# Tuning a minibinder against a bacterial NmrA-like domain

A phenylalanine sits midway along a strand of this bacterial NmrA-like domain-containing protein, with helices nearby. The starting design, a 64-residue minibinder, pairs its third strand with that strand and lays its helix over the aromatic ring. Nothing is measured in a lab: the structures and the verdict on each effect come from computer prediction.

Target: MIRAAMKDVHGVFSVLPGDLAEADEVRFGCAIADLAVESGVAHLVYSSGASVGEKLTGVARFDAKPRIEAHVRALPITATIVRPMIFMEMLVRPMYGLDEDRYTFFLRPDQSMQLIAVEDIGKFVAALFADRERFGGETLKIASDTVTGRDLEAFFSEAAGRPIAYTRFPEEVLAGNPDLGQMAASLEDGP

Starting binder: MIKVEKKTIKVNGKDRTVTEIYIEGYGITAIAFDDDLDLDSEEQQEFLEEAVNELYEVLLELEE

Structure prediction before any mutation:
């Protein structure tokens, strides 16, 4: 059944759910890449993440993607790894406080962040598949815009018609939550 | 645990065959495109754009 469904497949775009346990994310991410090789796929595009760095972090949900990237790079297939930056859609999750007078996020107010809109990801990915020769073997960060926390403060305040202050998460909050702390650490040295 | 299924979807009013790869209990996690696509055409690029965007929209709804 799998071989019949994969017959005549040219390209595979792979992205894993964020709520998988690290071991399952690695296993499934590698298995999908292996399936692409076994099926004779011409071009694999793997979606990684904004927080992937040079070495493992020790925080489970942050270490799956680097391991999958390494596996994909070792496979005998033309592959492109994309790293979407911070999703614009993530900014409006209730935990950051957009519906209040104080918005709290991972970066300092004067720090630059790269954002990506979901509607733009498809444009990037389609362009990658359209030029396999140019993009095969590449690892690429993709973003729609670059802003600061102060830019977000102004934008949110204007859109809401009321002042919304932008702040960074307090250090004790980051220290008390490994996922928040690791996200902040991964973004500390961003552009 | 991984399942693969060919499906017909509509892209720009036209039927297209895609192969969905999904994990039982978690949903779609990869999309495969067959070799009858002319990847240099604007129509086929729009097809890939829509398919990829839809996948991310579903995945974002599943994340917290």
């Amino acid at each position: 059944m799998i071989r019949a469904a994969m017959k005549d497949v040219h390209g595979v775009f792979s992205v894993l759910p964020g709520d998988l346990a690290e071991a399952d994310e690695v296993r499934f991410g590698c298995a999908i890449a292996d399936l692409a090789v076994e099926s004779g796929v011409a071009h694999l595009v793997y979606s990684s993440g904004a927080s992937v760095g040079e070495k493992l972090t020790g925080v489970a949900r942050f270490d799956a993607k680097p391991r999958i990237e390494a596996h994909v790079r070792a496979l005998p297939i033309t592959a492109t790894i994309v790293r979407p930056m911070i999703f614009m859609e993530m900014l409006v999750r209730p935990m950051y406080g957009l519906d209040e007078d104080r918005y709290t996020f991972f970066l300092r107010p004067d720090q630059s962040m790269q954002l990506i809109a979901v509607e733009d990801i498809g444009k990037f990915v389609a362009a990658l598949f359209a030029d396999r020769e140019r993009f095969g073997g590449e690892t690429l960060k993709i973003a729609s815009d670059t802003v600061t926390g102060r830019d977000l403060e102004a934008f949110f305040s204007e859109a809401a018609g009321r002042p919304i202050a932008y702040t960074r998460f307090p250090e004790e909050v980051l220290a008390g939550n490994p996922d928040l702390g690791q996200m902040a650490a991964s973004l500390e040295d961003g552009p | 645990m991984i399942k693969v299924e060919k499906k017909t979807i509509k892209v720009n009013g036209k039927d297209r065959t895609v192969t969905e790869i999904y994990i039982e209990g978690y949903g779609i996690t990869a999309i495969a495109f067959d070799d009858d696509l002319d990847l240099d055409s604007e129509e086929q690029q729009e097809f890939l754009e829509e398919a990829v965007n839809e996948l991310y929209e579903v995945l974002l709804e599943l994340e917290e």

Mutations are always in the binder, and each candidate is built from, and compared with, the best design so far.

## The strands and the helix face

We begin with K6->P + N53->Q. K6, in the first strand, hydrogen-bonds to the backbone of target A5, while N53, in the helix, bonds to the backbone of target E119 and G122. Predicted binding is essentially unchanged, so neither mutation is kept. P6 has no lasting contact, and Q53 rests against target V118 and E119 without the old bonds, which suggests those bonds are dispensable.

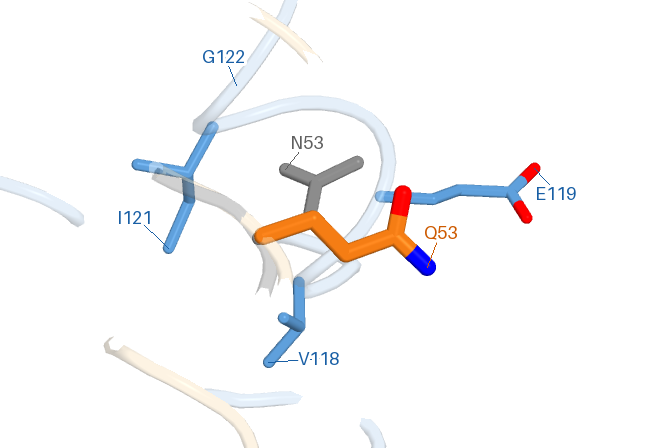
N53->Q near target V118, E119 and G122, with the old side chain gray, the new one orange and the target blue. In every panel, a dashed line is a polar contact in that particular model; the text counts only contacts that most of the models share.

Next comes I21->L + A30->H. Both old residues touch target I32, and A30, in the pairing strand, also meets target S14. This candidate is predicted to bind more weakly. L21 shifts to target M6, and H30 bonds to the backbone of target V15, while binder T29 loses its backbone pairing with V15. The bulky histidine may disturb the strand, though L21 could also contribute.

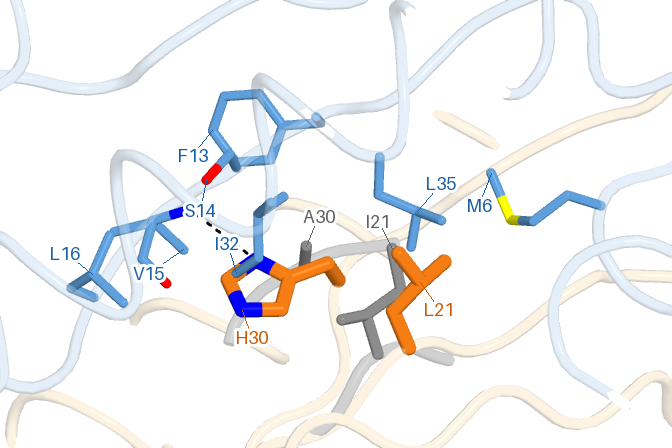
I21->L + A30->H among target M6, S14, V15 and I32.

In D35->K + L48->Q, the loop residue D35 starts out backbone-bonded to target D8 and touching H10, and the helix residue L48 lies against target A126 and F129. The predicted effect is positive, and both mutations are carried forward. The new residues keep the same partners. Replacing a negative charge near target D8 may relieve repulsion, but the two mutations cannot be credited separately.

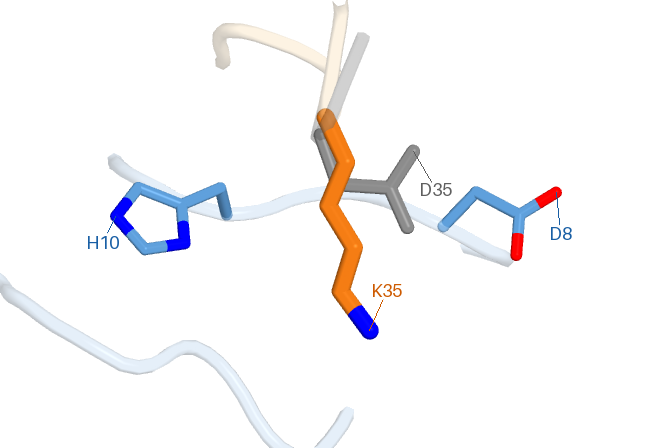
D35->K beside target D8 and H10.

I2->L alters a first-strand residue that leans on target F28 and A31. It scores above the best design so far and is adopted. L2 keeps both partners and also reaches target I32, so leucine's branching, farther from the backbone, probably suits this hydrophobic helix surface.

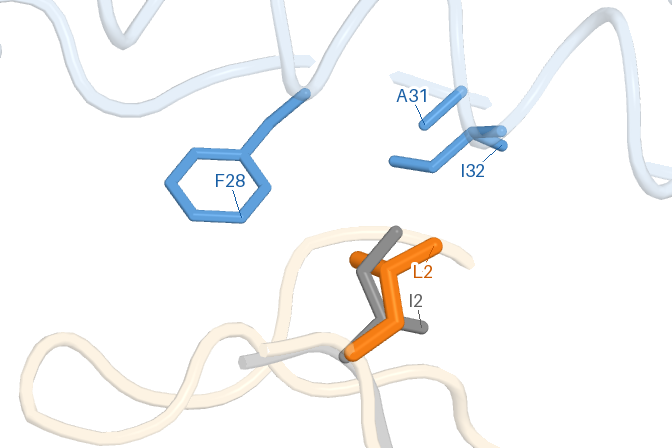
I2->L against target F28, A31 and I32.

A30->N + E63->Q changes the alanine next to target S14 and a glutamate near the binder's tail that forms a salt bridge with target R93. Predicted binding is weaker. N30 hydrogen-bonds to target S14 and the V15 backbone, and Q63 keeps only a neutral hydrogen bond to R93. Either the lost charge pair or crowding at position 30 could be responsible. As with histidine, added hydrogen bonds here come without any net benefit.

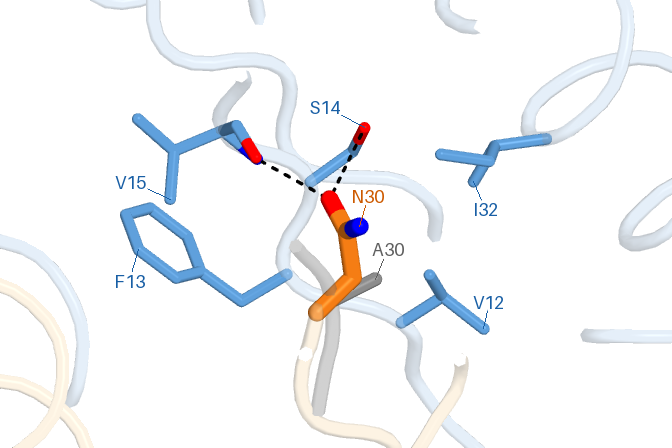
A30->N near target S14, V15 and I32.

## The amino terminus and the flanks of the site

M1->W + E5->D involves residues that only graze the target, M1 at F28 and E5 at A5. The predicted effect is negative. W1 spreads over target R27, F28 and A31, D5 makes no persistent contact, and binder L2 loses F28. The tryptophan may simply compete with its neighbor for the same surface.

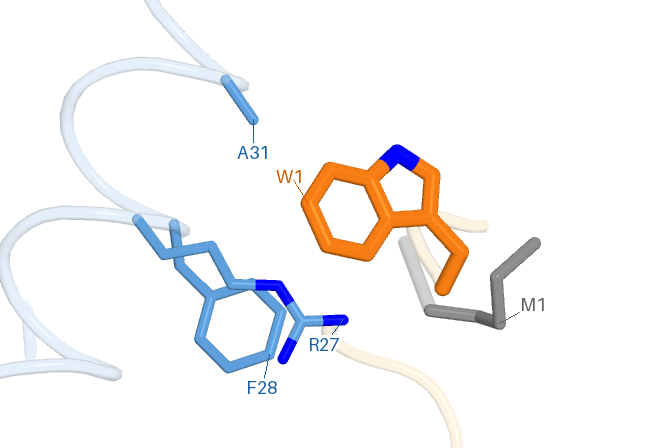
M1->W by target R27, F28 and A31.

E49->L replaces a helix glutamate that lies against target G122 and K123. This candidate scores below the best design so far. L49 touches the same residues, so the likely loss is electrostatic: a negative charge complements the nearby lysine, even without a steady salt bridge.

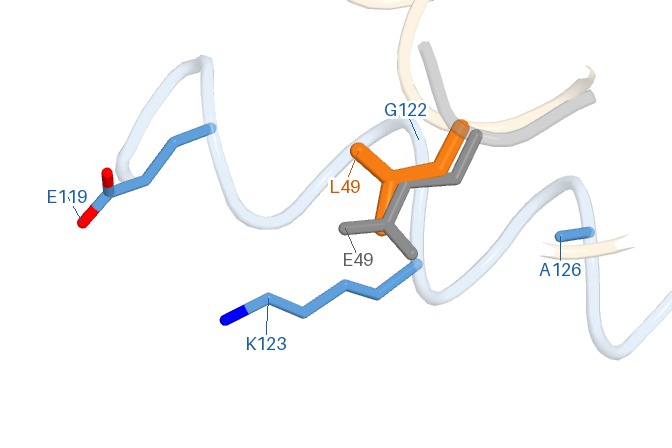
E49->L facing target E119, G122, K123 and A126.

F33->M + E49->Q revisits that glutamate and also changes F33, which pairs through its backbone with target H10 and G11 and sets its ring against target F129. The result is predicted to bind more weakly. Both new residues retain the old contacts. Glutamine, like leucine, lacks the charge, and methionine lacks a flat ring, so either could explain the drop.

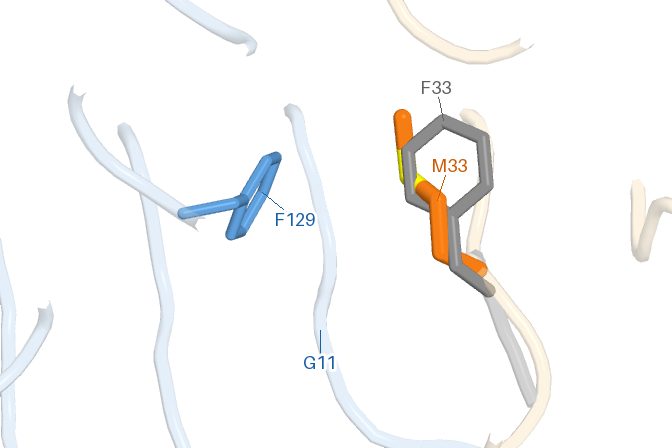
F33->M next to target G11 and F129.

V18->Y changes a second-strand residue with no regular target contact. Predicted binding is stronger, and the mutation stays. Y18 does not engage the target either, although binder T29, A30 and I31 gain contacts while some in the first strand disappear. An indirect effect on the binder's sheet is possible, but the contacts do not explain the gain.

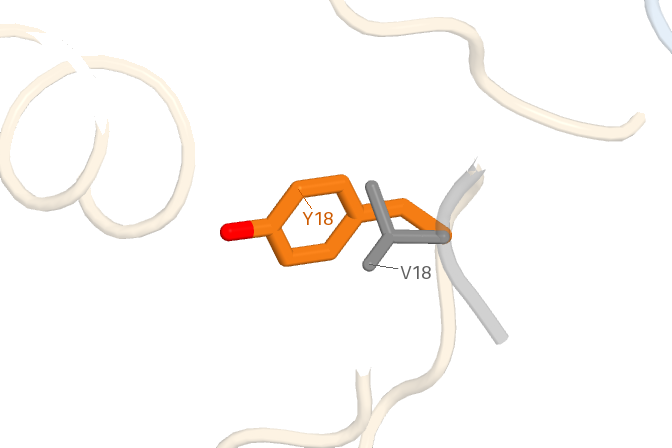
V18->Y, with no target residue close enough to be drawn.

K6->P now appears alone, with K6 merely brushing target A5. The candidate scores about level with the best design so far and is not kept. P6 again has no stable contact, supporting the view that this lysine contributes little.

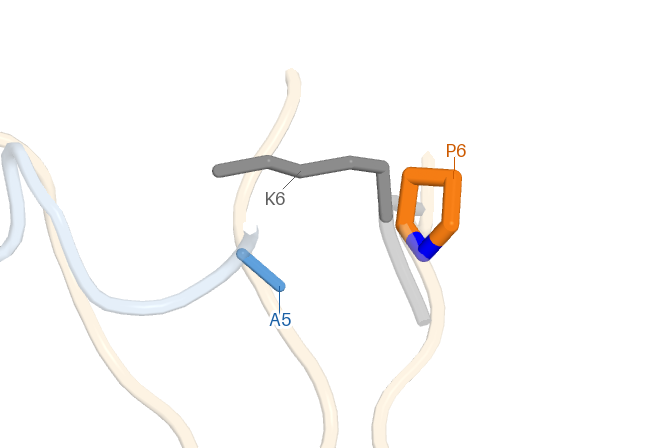
K6->P near target A5.

## The center of the helix

D34->W + V52->D alters D34, a strand residue touching target D8, and V52, which nestles among target F13, I121, G122 and V125. The predicted effect is strongly negative. W34 reaches target A5, V9 and the K7 backbone, but binder K35 loses its backbone bond to D8, and D52 only skims the target. Placing a charge in a hydrophobic hollow is probably costly, though the tryptophan may add to the damage.

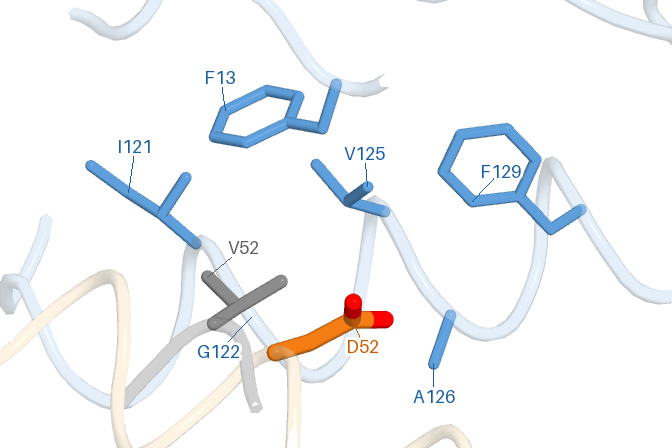
V52->D among target F13, I121, G122, V125, A126 and F129.

V52->R changes that same valine alone, starting from the same nonpolar contacts. It is predicted to bind far more weakly. R52 turns toward target V118 and E119 and bonds to the E119 backbone, abandoning the hollow. With both charges faring badly, this spot appears to need a compact hydrophobic side chain.

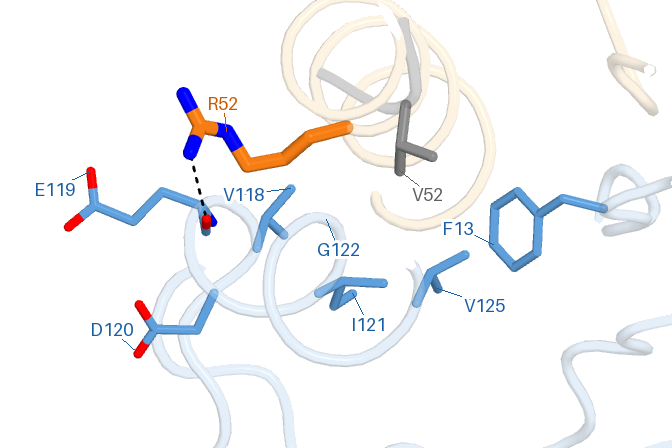
V52->R near target F13, V118, E119 and V125.

## Along the paired strands

In V4->T + T29->A, V4 touches target I2 and A5, while T29 pairs with the backbone of target V15 and contacts L16 and P17. This candidate scores above the best design so far, and both mutations are retained. T4 keeps its partners, and A29 keeps the pairing and L16. Elsewhere, binder Y26 gains a hydrogen bond to target D24, and binder L60 meets target E89. A smaller residue at 29 may let its surroundings settle closer, but neither mutation is tested alone.

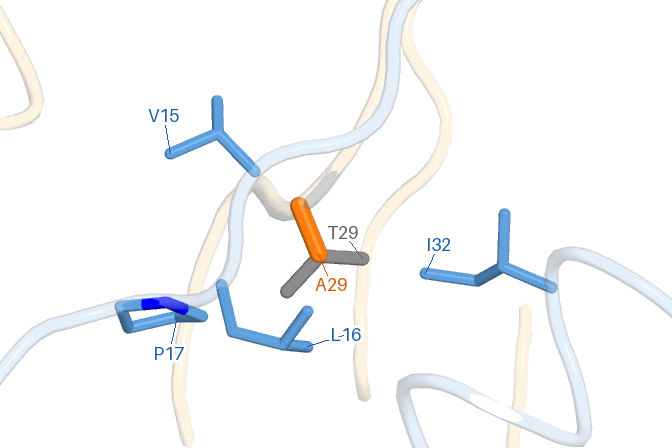
T29->A alongside target V15, L16 and P17.

F33->H + E64->R changes the phenylalanine against target F129 and the terminal glutamate, which has no lasting contact. Predicted binding is much weaker. H33 preserves the backbone pairing and still touches F129, R64 stays free, and binder Y26 loses target D24 and F28. The more polar ring is the likelier cause, although the charge reversal cannot be excluded.

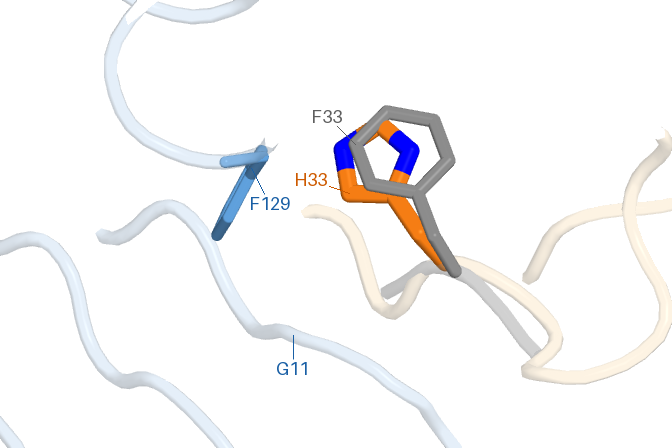
F33->H beside target G11 and F129.

F33->S removes the ring that meets target F129, with no accompanying mutation. The predicted effect is large and negative. S33 keeps the strand pairing and adds a hydrogen bond to the backbone of target G11, but no longer reaches F129. Backbone pairing alone seems unable to make up for the missing hydrophobic ring.

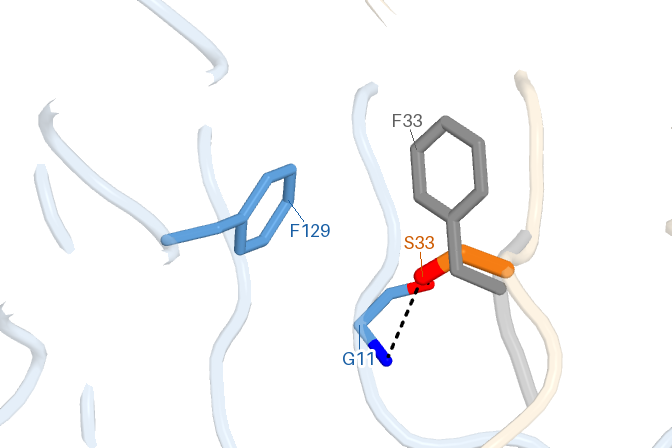
F33->S with target G11 and F129.

A32->W + F33->I changes the same phenylalanine together with its neighbor A32, which touches target V9. The candidate scores far below the best design so far. W32 contacts target V12 and V41, I33 loses F129 and the backbone bond to H10, and binder K35 unpairs from target D8. This end of the strand appears to be pried away, whether by tryptophan's bulk, isoleucine's shape or both.

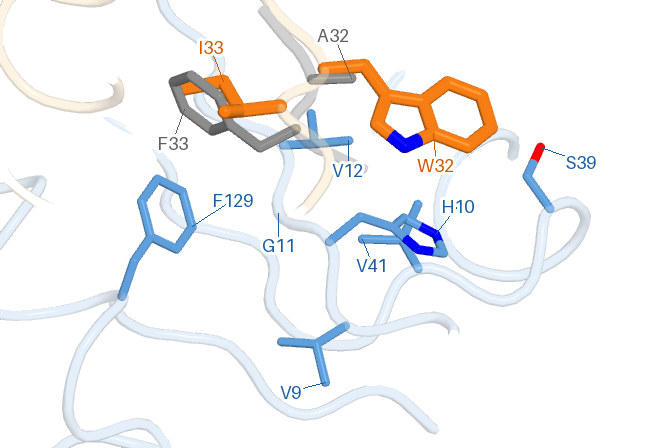
A32->W + F33->I among target V9, H10, G11, V12, V41 and F129.

## What this target wants

The best design overall carries I2->L + V4->T + V18->Y + T29->A + D35->K + L48->Q. It scores far above the starting design, and its interface is predicted with confidence.

Final binder: MLKTEKKTIKVNGKDRTYTEIYIEGYGIAAIAFDKDLDLDSEEQQEFQEEAVNELYEVLLELEE

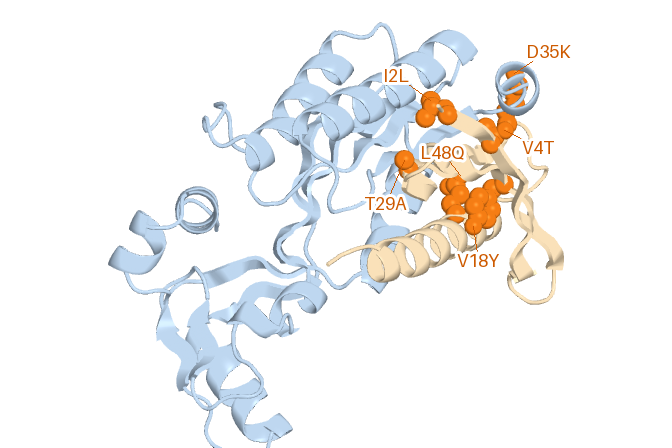
The whole final complex, with the target pale blue, the binder pale orange and side chains that differ from the start as orange spheres.

The predictions favor an unbroken backbone pairing in which binder A29, I31, F33 and K35 run along the target from V15 to D8. They favor phenylalanine at 33 against target F129, since every candidate replacing it fares worse, and a compact hydrophobic residue at 52 beside target F13. Binder L55, Y56, L59 and L60 extend that helix face, though they are never varied.

Around this core, the predictions prefer leucine at 2 on the target's hydrophobic helix and glutamate at 49 near target K123. More tentatively, they support small residues at 29, 30 and 32, lysine at 35 together with glutamine at 48, and glutamate at 63 opposite target R93. They argue against a charge at 52, a polar replacement at 33, and bulky additions along the paired strand, even when those bring new contacts or hydrogen bonds.